The target is a bacterial FeoA-like domain-containing protein, from a family associated with ferrous iron transport. The site on it is a stretch of beta strands and connecting loops, bordered by helices, and the binder is a 118-residue nanobody.

Target sequence: MTASTLATSPLNTTARITDLKGDKVIVSRLREIGFVRGEEVQVRGRAPFGEPILVEIRGAVVALRKTEALCVQL

Starting nanobody: QVQLVETGGGLVQPGGSLKLSCAASGSTSGIYIMGWYRQAPGKQRELVATMVSDTFTLSEDSVKGRFTISRDNAKNTVYLQMNSLKPEDTAVYYCNAQPRYNPRLNYWGQGTQVTVSS

Folding the sequences together gives this model.
């Protein structure tokens, strides 16, 4: 089962970014930190209310808000 | 700019304990996530434990129950209490920090060696 965005990706499941869609400011920020097409990502955890979402990318864990994770297409 | 300094590494026997410290200095207001990674010889750097603010923690399965991450926000310092150490925990341990509003800013310390050996 493949999630459509990082917001719904199963924990500890490696996925590859296919696109970034959504708010232009958020998308620009995500690209700056390495969220680009073809990059591998993995959700490592979610806080109790669904955010922040902890995502491993390029060997480091970053914290995303749900609105940011929704922009990352898988 | 943020500077991270790790201390507390050393040589310890299997079953022993160590407490690592990572102090952040410089422009530390806004540091949001702090965590510990490790790299054993010939292996990729891996996450050990991370902490968002002082409320949410995540630890790798291999260290759950043995390692505890904690944080002193007044000192901008994160700790890793390591108990029941095993030879496979031998690695250089690195501290990492990121601000909330500029997650592209990713600060690393120079690392501290932990060796678990008879």
């Amino acid at each position: 089962m493949t999630a459509s965005t990082l917001a719904t990706s199963p924990l500890n499941t490696t996925a590859r970014i296919t696109d970034l869609k959504g708010d232009k400011v958020i998308v620009s920020r995500l690209r700056e930190i390495g969220f680009v097409r073809g990059e591998e990502v993995q959700v490592r955890g979610r806080a109790p209310f669904g955010e922040p979402i902890l995502v491993e990318i390029r060997g480091a864990v970053v914290a995303l808000r749900k609105t940011e994770a929704l922009c990352v297409q898988l | 700019q943020v500077q991270l300094v790790e201390t507390g590494g050393g040589l310890v026997q299997p079953g022993g304990s160590l407490k690592l410290s990572c102090a952040a200095s410089g422009s530390t207001s806004g540091i949001y996530i702090m965590g510990w990674y490790r790299q054993a010889p010939g292996k990729q750097r891996e996450l050990v434990a991370t902490m968002v603010s002082d409320t949410f923690t995540l630890s790798e399965d291999s260290v759950k129950g043995r390692f505890t991450i904690s944080r002193d926000n007044a000192k901008n310092t994160v700790y890793l209490q390591m108990n029941s150490l095993k030879p496979e925990d031998t690695a250089v341990y690195y501290c990492n920090a990121q601000p909330r509003y500029n997650p592209r800013l990713n600060y690393w310390g120079q690392g501290t060696q932990v060796t678990v050996s008879s």

Every structure and outcome here reflects how a prediction model sees the interface, and none comes from an experiment. Residues are numbered sequentially along each chain, not by an antibody scheme.

The target's strands present a hydrophobic patch of Leu54, Val61, Val62 and Ala63, with Arg44 and Arg46 nearby, while its helices contribute Glu32, Ile33 and Glu68. At the start, the nanobody's Tyr37 and Gln98 hydrogen-bond to the backbone of target Val61, its CDR2 lies over target Leu54, and its Arg104 forms a salt bridge with target Glu32. Each variant is built on the best design so far, called the working design, and all changes are in the nanobody.

The first variant is Tyr32Asp + Ile33Asp, in CDR1. Tyr32 rests against target Ala63, and the nanobody's Ile33 only grazes target Leu54, Val61 and Ala63. For the nanobody in complex with the target, this pair is predicted to be strongly affinity-reducing. No reliable binding arrangement emerges, so there are no new contacts to read. A likely reason is that two carboxylates beside a hydrophobic patch would have to shed water with nothing to compensate them.

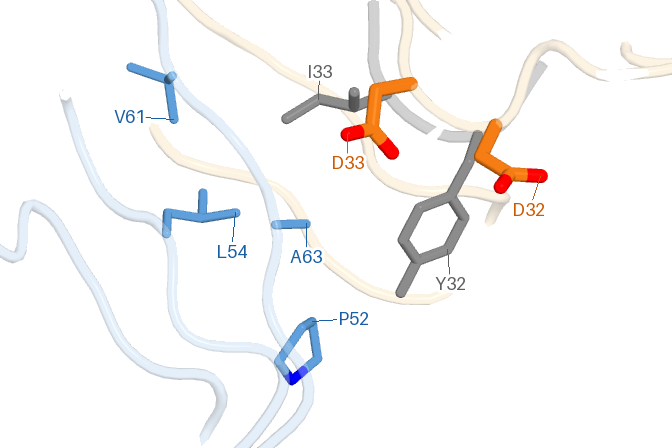
Tyr32Asp + Ile33Asp near target Pro52, Leu54, Val61 and Ala63, with old side chains in gray, new ones in orange and target residues in blue. Each close-up shows one of several predicted models, with close polar atoms joined by dashes; some don't hold up in repeat predictions, and the text doesn't count them.

Tyr32Asn + Ile33Ala replaces the same two residues, over target Ala63 and its neighbors, with smaller, uncharged ones. Compared with the working design, predicted binding is worse. Again the nanobody cannot be placed with confidence. Charge is therefore probably not the whole story, and lost nonpolar bulk at one or both positions may hurt in each variant.

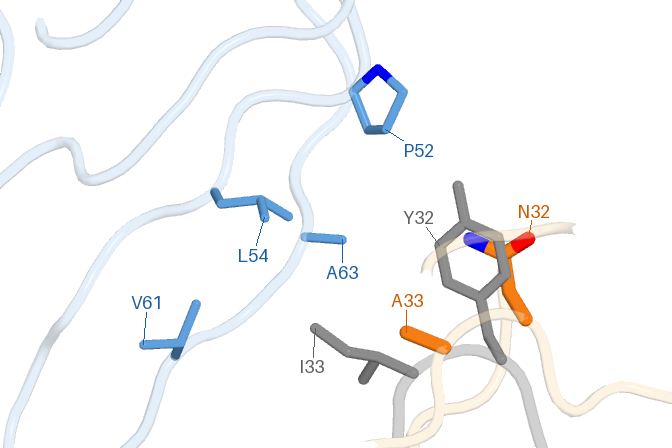
Tyr32Asn + Ile33Ala beside target Pro52, Leu54, Val61 and Ala63.

In CDR2, Phe56Tyr + Leu58Ile alters a ring that lies against target Arg46, Ala47 and Leu54, and a leucine that touches target Arg44 and Leu54. The modelled interaction is essentially unaffected. Tyr56 keeps the ring's contacts, reaches target Pro48 and hydrogen-bonds to the backbone of target Arg46, while Ile58 touches what leucine did. A new hydrogen bond often just replaces one to water, which may be why it brings no clear gain. The starting nanobody remains the working design.

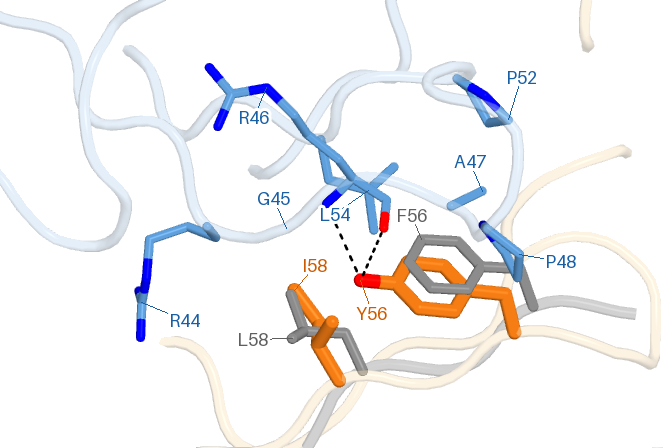
Phe56Tyr + Leu58Ile with target Arg44, Arg46, Ala47, Pro48 and Leu54.

Leu58Val + Pro103Arg shortens that same leucine and replaces a CDR3 proline that sits against target Ile33. Predicted binding is greatly improved, and this becomes the working design. Val58 still meets target Arg44 and Leu54. Arg103 keeps the contact with target Ile33, adding a hydrogen bond to the backbone of target Ala63 and a salt bridge with target Glu68. Elsewhere, nanobody Leu47 reaches target Arg44, and nanobody Arg100 no longer sits near the like-charged target Arg65. Arginine seems well suited here, with a nonpolar stem for the isoleucine and a charged tip for the glutamate, though its effect cannot be separated from the valine's.

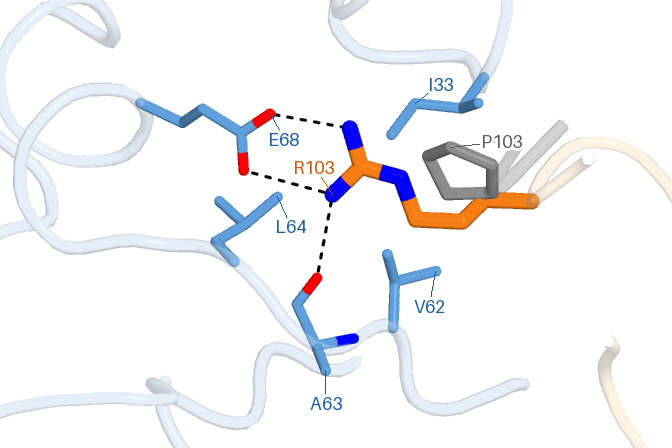
Pro103Arg among target Ile33, Val62, Ala63, Leu64 and Glu68.

Ser53Asp + Asp54Ser swaps two CDR2 neighbors, neither in steady contact with the target. The swap is predicted to enhance affinity and is carried forward. The new residues make no steady contact either, and the nanobody's Ile33 eases away from target Ala63. The contacts do not explain the gain, although an effect on the loop's shape is possible.

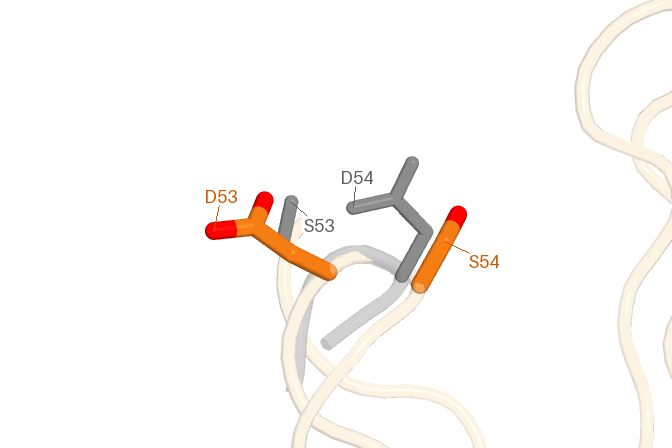
Ser53Asp + Asp54Ser, with no target residue close enough to be drawn.

Next comes Ile33Leu + Val52Thr. The nanobody's Ile33 only brushes target Leu54, Val61 and Ala63, while its Val52 rests on target Leu54. Set against the working design, the variant is computed to bind better, and both changes are kept. Leu33 settles against target Leu54, Val61, Val62 and Ala63, whereas Thr52 just skims target Pro52. Nanobody Gln98 trades its hydrogen bond to target Val61 for contact with target Val62. Leucine branches farther from the backbone than isoleucine, which plausibly lets it cover the patch more fully, but the threonine may contribute too.

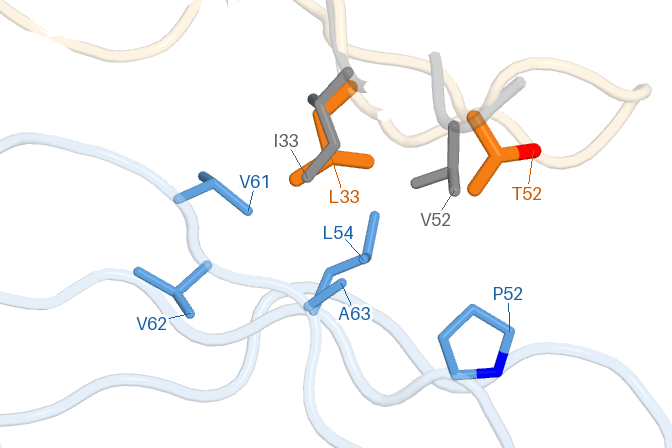
Ile33Leu + Val52Thr with target Pro52, Leu54, Val61, Val62 and Ala63.

Leu33Tyr + Val58Tyr puts aromatic rings in place of the leucine on that patch and the valine touching target Arg44 and Leu54. The predicted interaction suffers badly, and no dependable complex is obtained. One or both rings may be too large for spaces that accommodate branched aliphatic side chains.

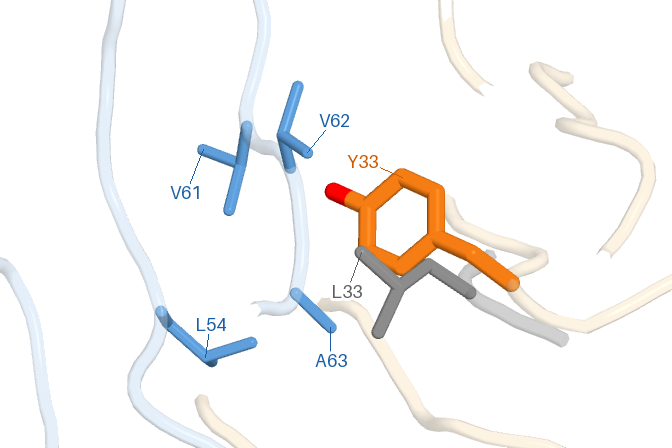
Leu33Tyr beside target Leu54, Val61, Val62 and Ala63.

Thr52Met + Arg103His changes the threonine that skims target Pro52, along with the arginine that now touches target Ile33 and Val62 and bonds to Ala63 and Glu68. Binding is expected to be severely impaired. Met52 makes fuller contact with target Pro52. His103 retains target Ile33 and the backbone hydrogen bond, but loses Val62 and the salt bridge. Among other shifts, nanobody Leu33 leaves target Ala63 and nanobody Leu47 leaves target Arg44. Histidine is shorter than arginine and mostly neutral, so the missing charge pair is a reasonable suspect, though methionine's bulk could also matter.

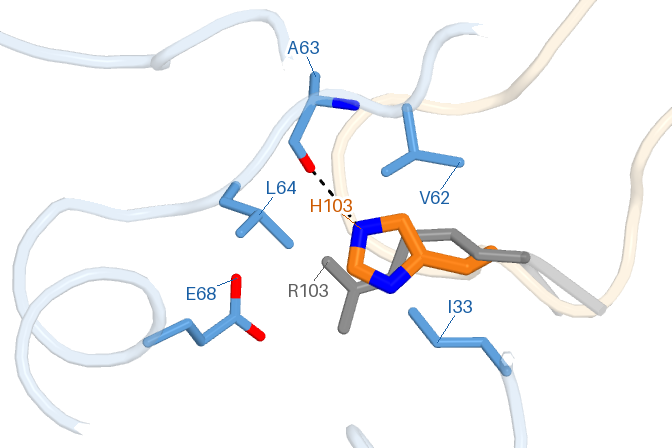
Arg103His among target Ile33, Val62, Ala63, Leu64 and Glu68.

Phe56Val + Arg103Ser replaces the same arginine and the ring that now spans target Gly45, Arg46, Ala47 and Leu54. In the modelled complex, these changes sharply reduce affinity. Val56 reaches only target Ala47, and Ser103 scarcely meets target Ile33. Nanobody Glu60 also comes close to the like-charged target Glu56. Both new side chains appear too short to do the work of the old ones.

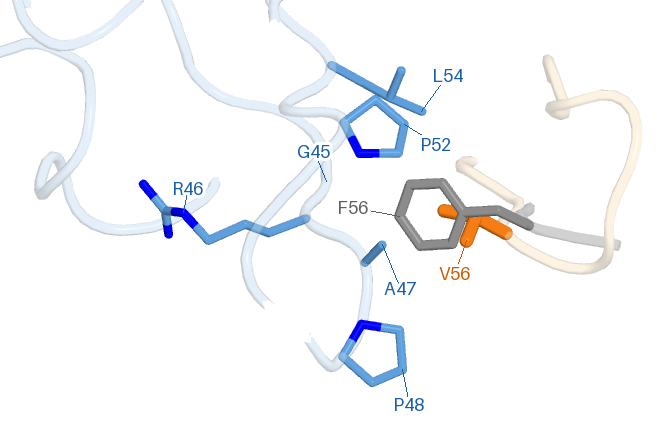
Phe56Val with target Gly45, Arg46, Ala47, Pro48, Pro52 and Leu54.

Leu33Ile + Arg103Pro returns two positions to their starting residues, replacing the leucine on the hydrophobic patch and the arginine paired with target Glu68. Relative to the working design, predicted binding is far worse. The nanobody's Ile33 touches target Val62 and Ala63 but gives up Leu54 and Val61, and Pro103 keeps only target Ile33. Proline offers neither a charge nor a hydrogen-bond donor. The result fits the earlier reading of both positions without showing which matters more.

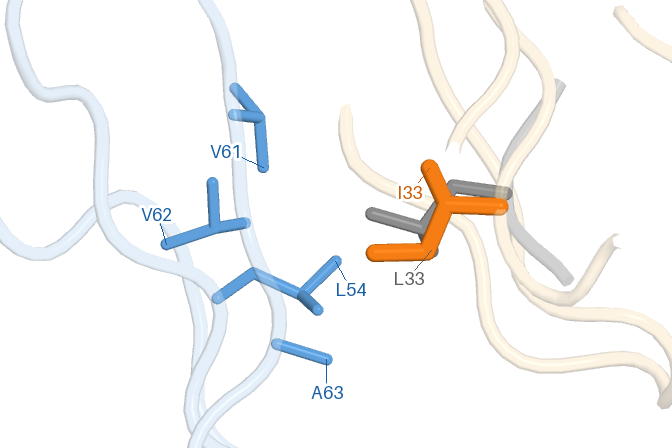
Leu33Ile against target Leu54, Val61, Val62 and Ala63.

Arg103Met + Arg104His changes adjacent CDR3 arginines, the first bridging to target Glu68 and the second now lying against target Glu32 and Ile33. The computed interaction suffers greatly. Met103 touches target Ile33, Leu64 and Glu68, but forms neither the salt bridge nor the backbone hydrogen bond, and His104 holds only target Ile33. This suggests that nonpolar contact alone is a poor substitute for positive charge beside these two target glutamates.

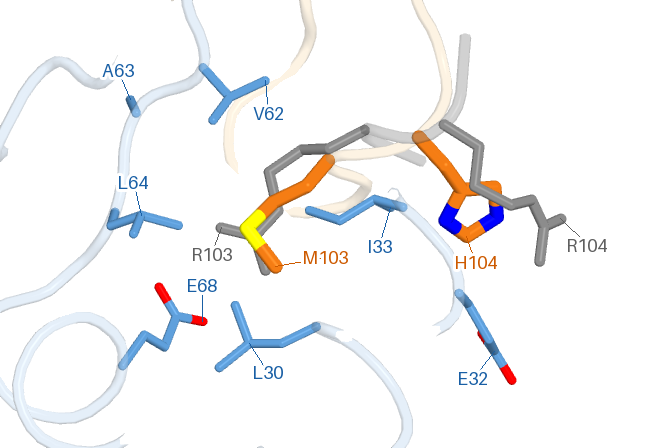
Arg103Met + Arg104His near target Glu32, Ile33, Ala63, Leu64 and Glu68.

Thr50Leu + Asn96Leu makes two polar positions hydrophobic. Thr50, in CDR2, touches target Val61, while Asn96, in CDR3, has no steady partner on the target. Predicted binding is heavily impaired. Leu50 meets target Leu54 as well as Val61, and Leu96 grazes Val61. However, nanobody Leu33 loses target Val62 and Ala63, and nanobody Tyr37 shifts its packing from target Ala60 to Glu56 and Val61. The added bulk may gain local contact at the expense of the neighbors' fit.

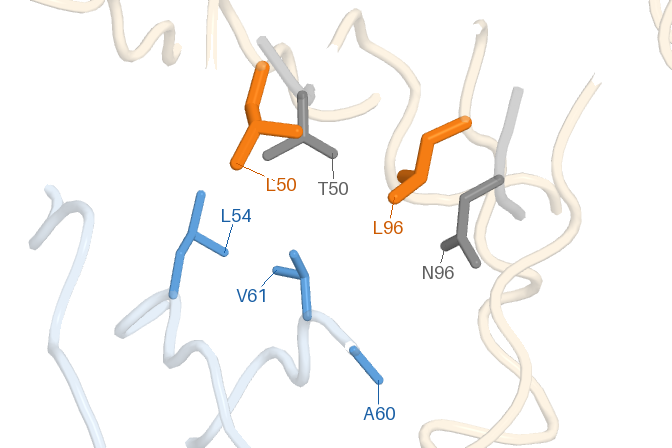
Thr50Leu + Asn96Leu with target Leu54, Ala60 and Val61.

Phe56Gly + Arg103Glu removes the ring lying along target Gly45 to Ala47 and Leu54, and reverses the charge facing target Glu68. The pair is predicted to be strongly affinity-reducing. The nanobody shifts on the target, with Gly56 making no steady contact and Glu103 forming a salt bridge with target Arg65 instead. Nanobody Leu33 also loses target Val61 and Ala63. The missing ring and repulsion from Glu68 could each encourage the shift, and the new salt bridge apparently does not repay the losses.

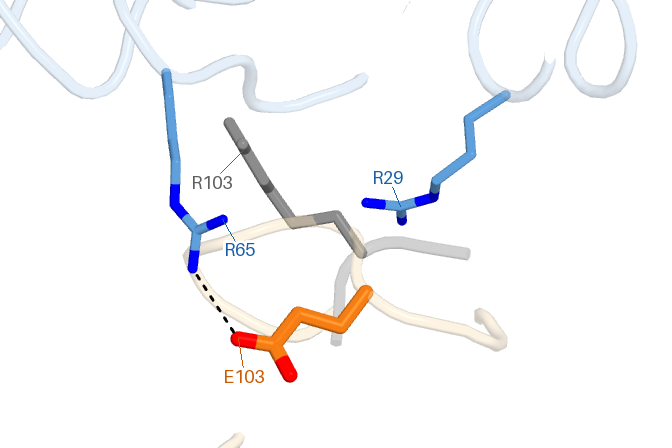
Arg103Glu with target Arg29 and Arg65, the old nanobody laid onto the new pose.

Leu33Tyr + Phe56Val changes two residues that share target Leu54, the leucine also covering target Val61 to Ala63 and the phenylalanine target Gly45 to Ala47. Against the working design, modelled binding is far worse. The nanobody's position is too uncertain for contacts to be assigned. Both changes have appeared in other poorly faring variants, and crowding at position 33 may combine here with lost coverage at 56.

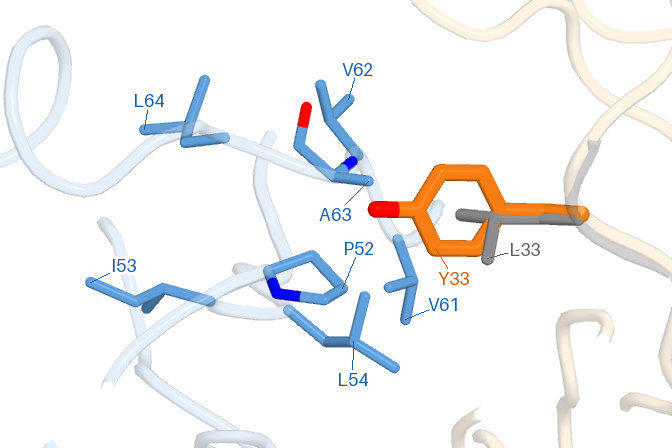
Leu33Tyr near target Leu54, Val61, Val62 and Ala63, the variant laid onto the earlier design's pose.

Phe56Val + Arg104Leu replaces that same ring together with the arginine resting on target Glu32 and Ile33. The interaction is predicted to suffer severely. Val56 again reaches only target Ala47, and nanobody Leu33 loses target Leu54. Leu104 touches the same residues as arginine did, but brings no charge to complement the glutamate. Since Arg103 is still present, it seems unable to make up for this pair of changes.

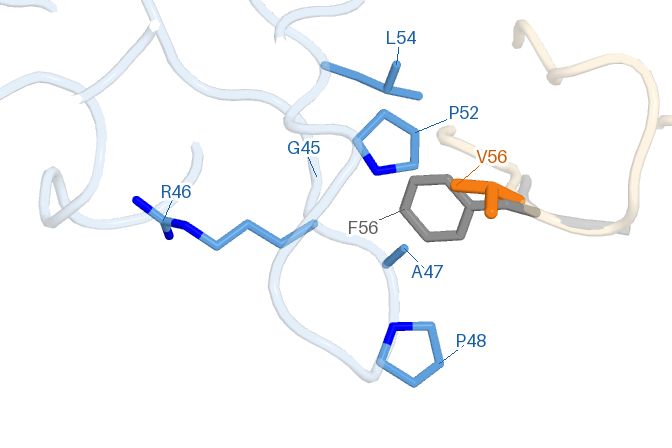
Phe56Val beside target Gly45, Arg46, Ala47, Pro48, Pro52 and Leu54.

Tyr32Gly + Asn96Trp removes the ring on target Ala63 and adds a larger one where asparagine has no steady target contact. Computed binding is greatly impaired. The nanobody adopts a different pose, with Gly32 making no steady contact and Trp96 lying against target Ala47 and Pro52. Tryptophan may not fit the original arrangement, and losing the tyrosine may make that arrangement easier to abandon.

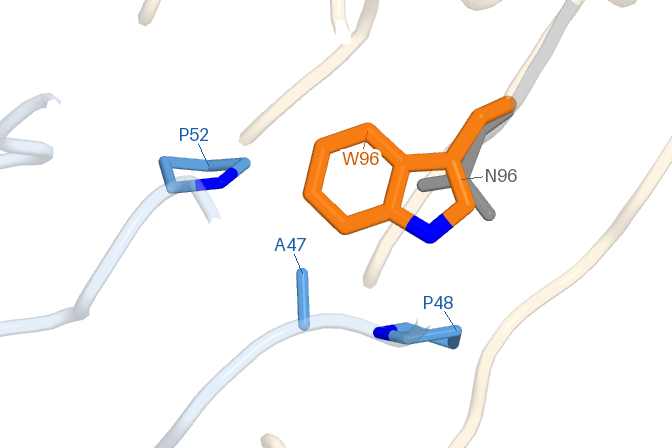
Asn96Trp with target Ala47, Pro48 and Pro52, the old nanobody laid onto the new pose.

Leu33Arg + Arg103Pro replaces the leucine covering target Leu54 and Val61 to Ala63, and the arginine bonded to target Ala63 and Glu68. For the complex, the prediction is a large reduction in affinity, and no trustworthy placement emerges. The likely explanation is that the variant puts a charge against nonpolar surface while removing one that had an acidic partner.

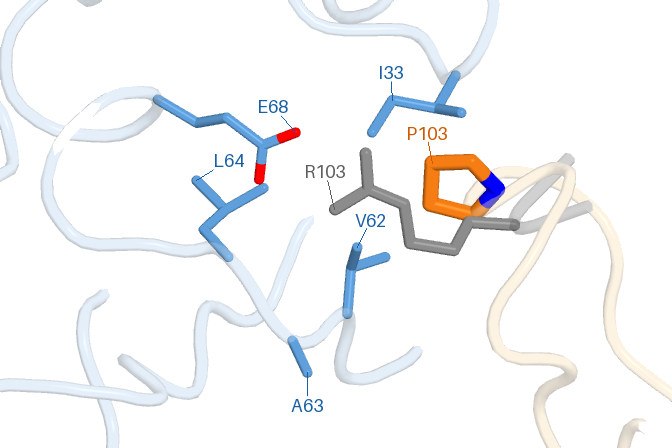
Arg103Pro near target Ile33, Val62, Ala63, Leu64 and Glu68, the variant laid onto the earlier design's pose.

The best design overall carries Ile33Leu + Val52Thr + Ser53Asp + Asp54Ser + Leu58Val + Pro103Arg. It is predicted to bind far better than the starting nanobody, and its interface is modelled with confidence.

Final nanobody: QVQLVETGGGLVQPGGSLKLSCAASGSTSGIYLMGWYRQAPGKQRELVATMTDSTFTVSEDSVKGRFTISRDNAKNTVYLQMNSLKPEDTAVYYCNAQPRYNRRLNYWGQGTQVTVSS

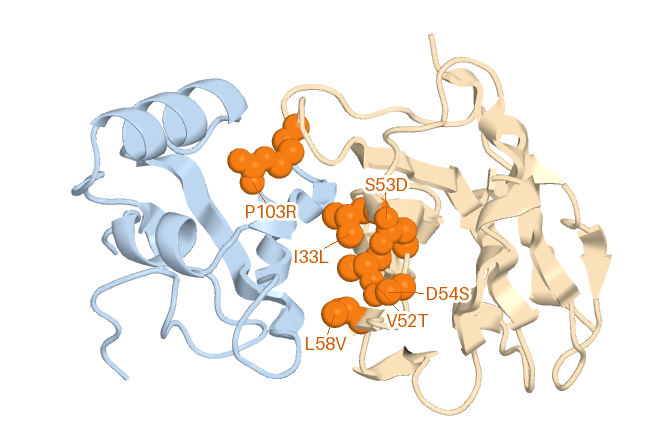
The whole final complex, with the target in pale blue, the nanobody in pale orange and the side chains that differ from the start as orange spheres.

The predictions favor a binder that covers the target's hydrophobic strands closely without crowding them. On the nanobody, that means leucine at 33 over target Leu54 and Val61 to Ala63, supported by Tyr32, Tyr37, Leu47, Thr50 and Gln98. They also favor an aromatic ring at 56 along target Gly45 to Ala47, where phenylalanine and tyrosine both appear acceptable, and a modest aliphatic residue at 58 beside target Arg44 and Leu54. Toward the helices they favor positive charge, with nanobody Arg103 reaching target Glu68 and the Ala63 backbone, and nanobody Arg104 beside target Glu32. The nanobody's Thr52, Asp53 and Ser54 belong to the favored design too, though they have little or no direct contact.

Because every variant changes two residues, these preferences for single positions remain inferences. The predictions argue against charged or bulky aromatic side chains at nanobody position 33, small ones at 32 or 56, extra hydrophobic bulk at 50 and 96, and giving up the arginines at 103 and 104.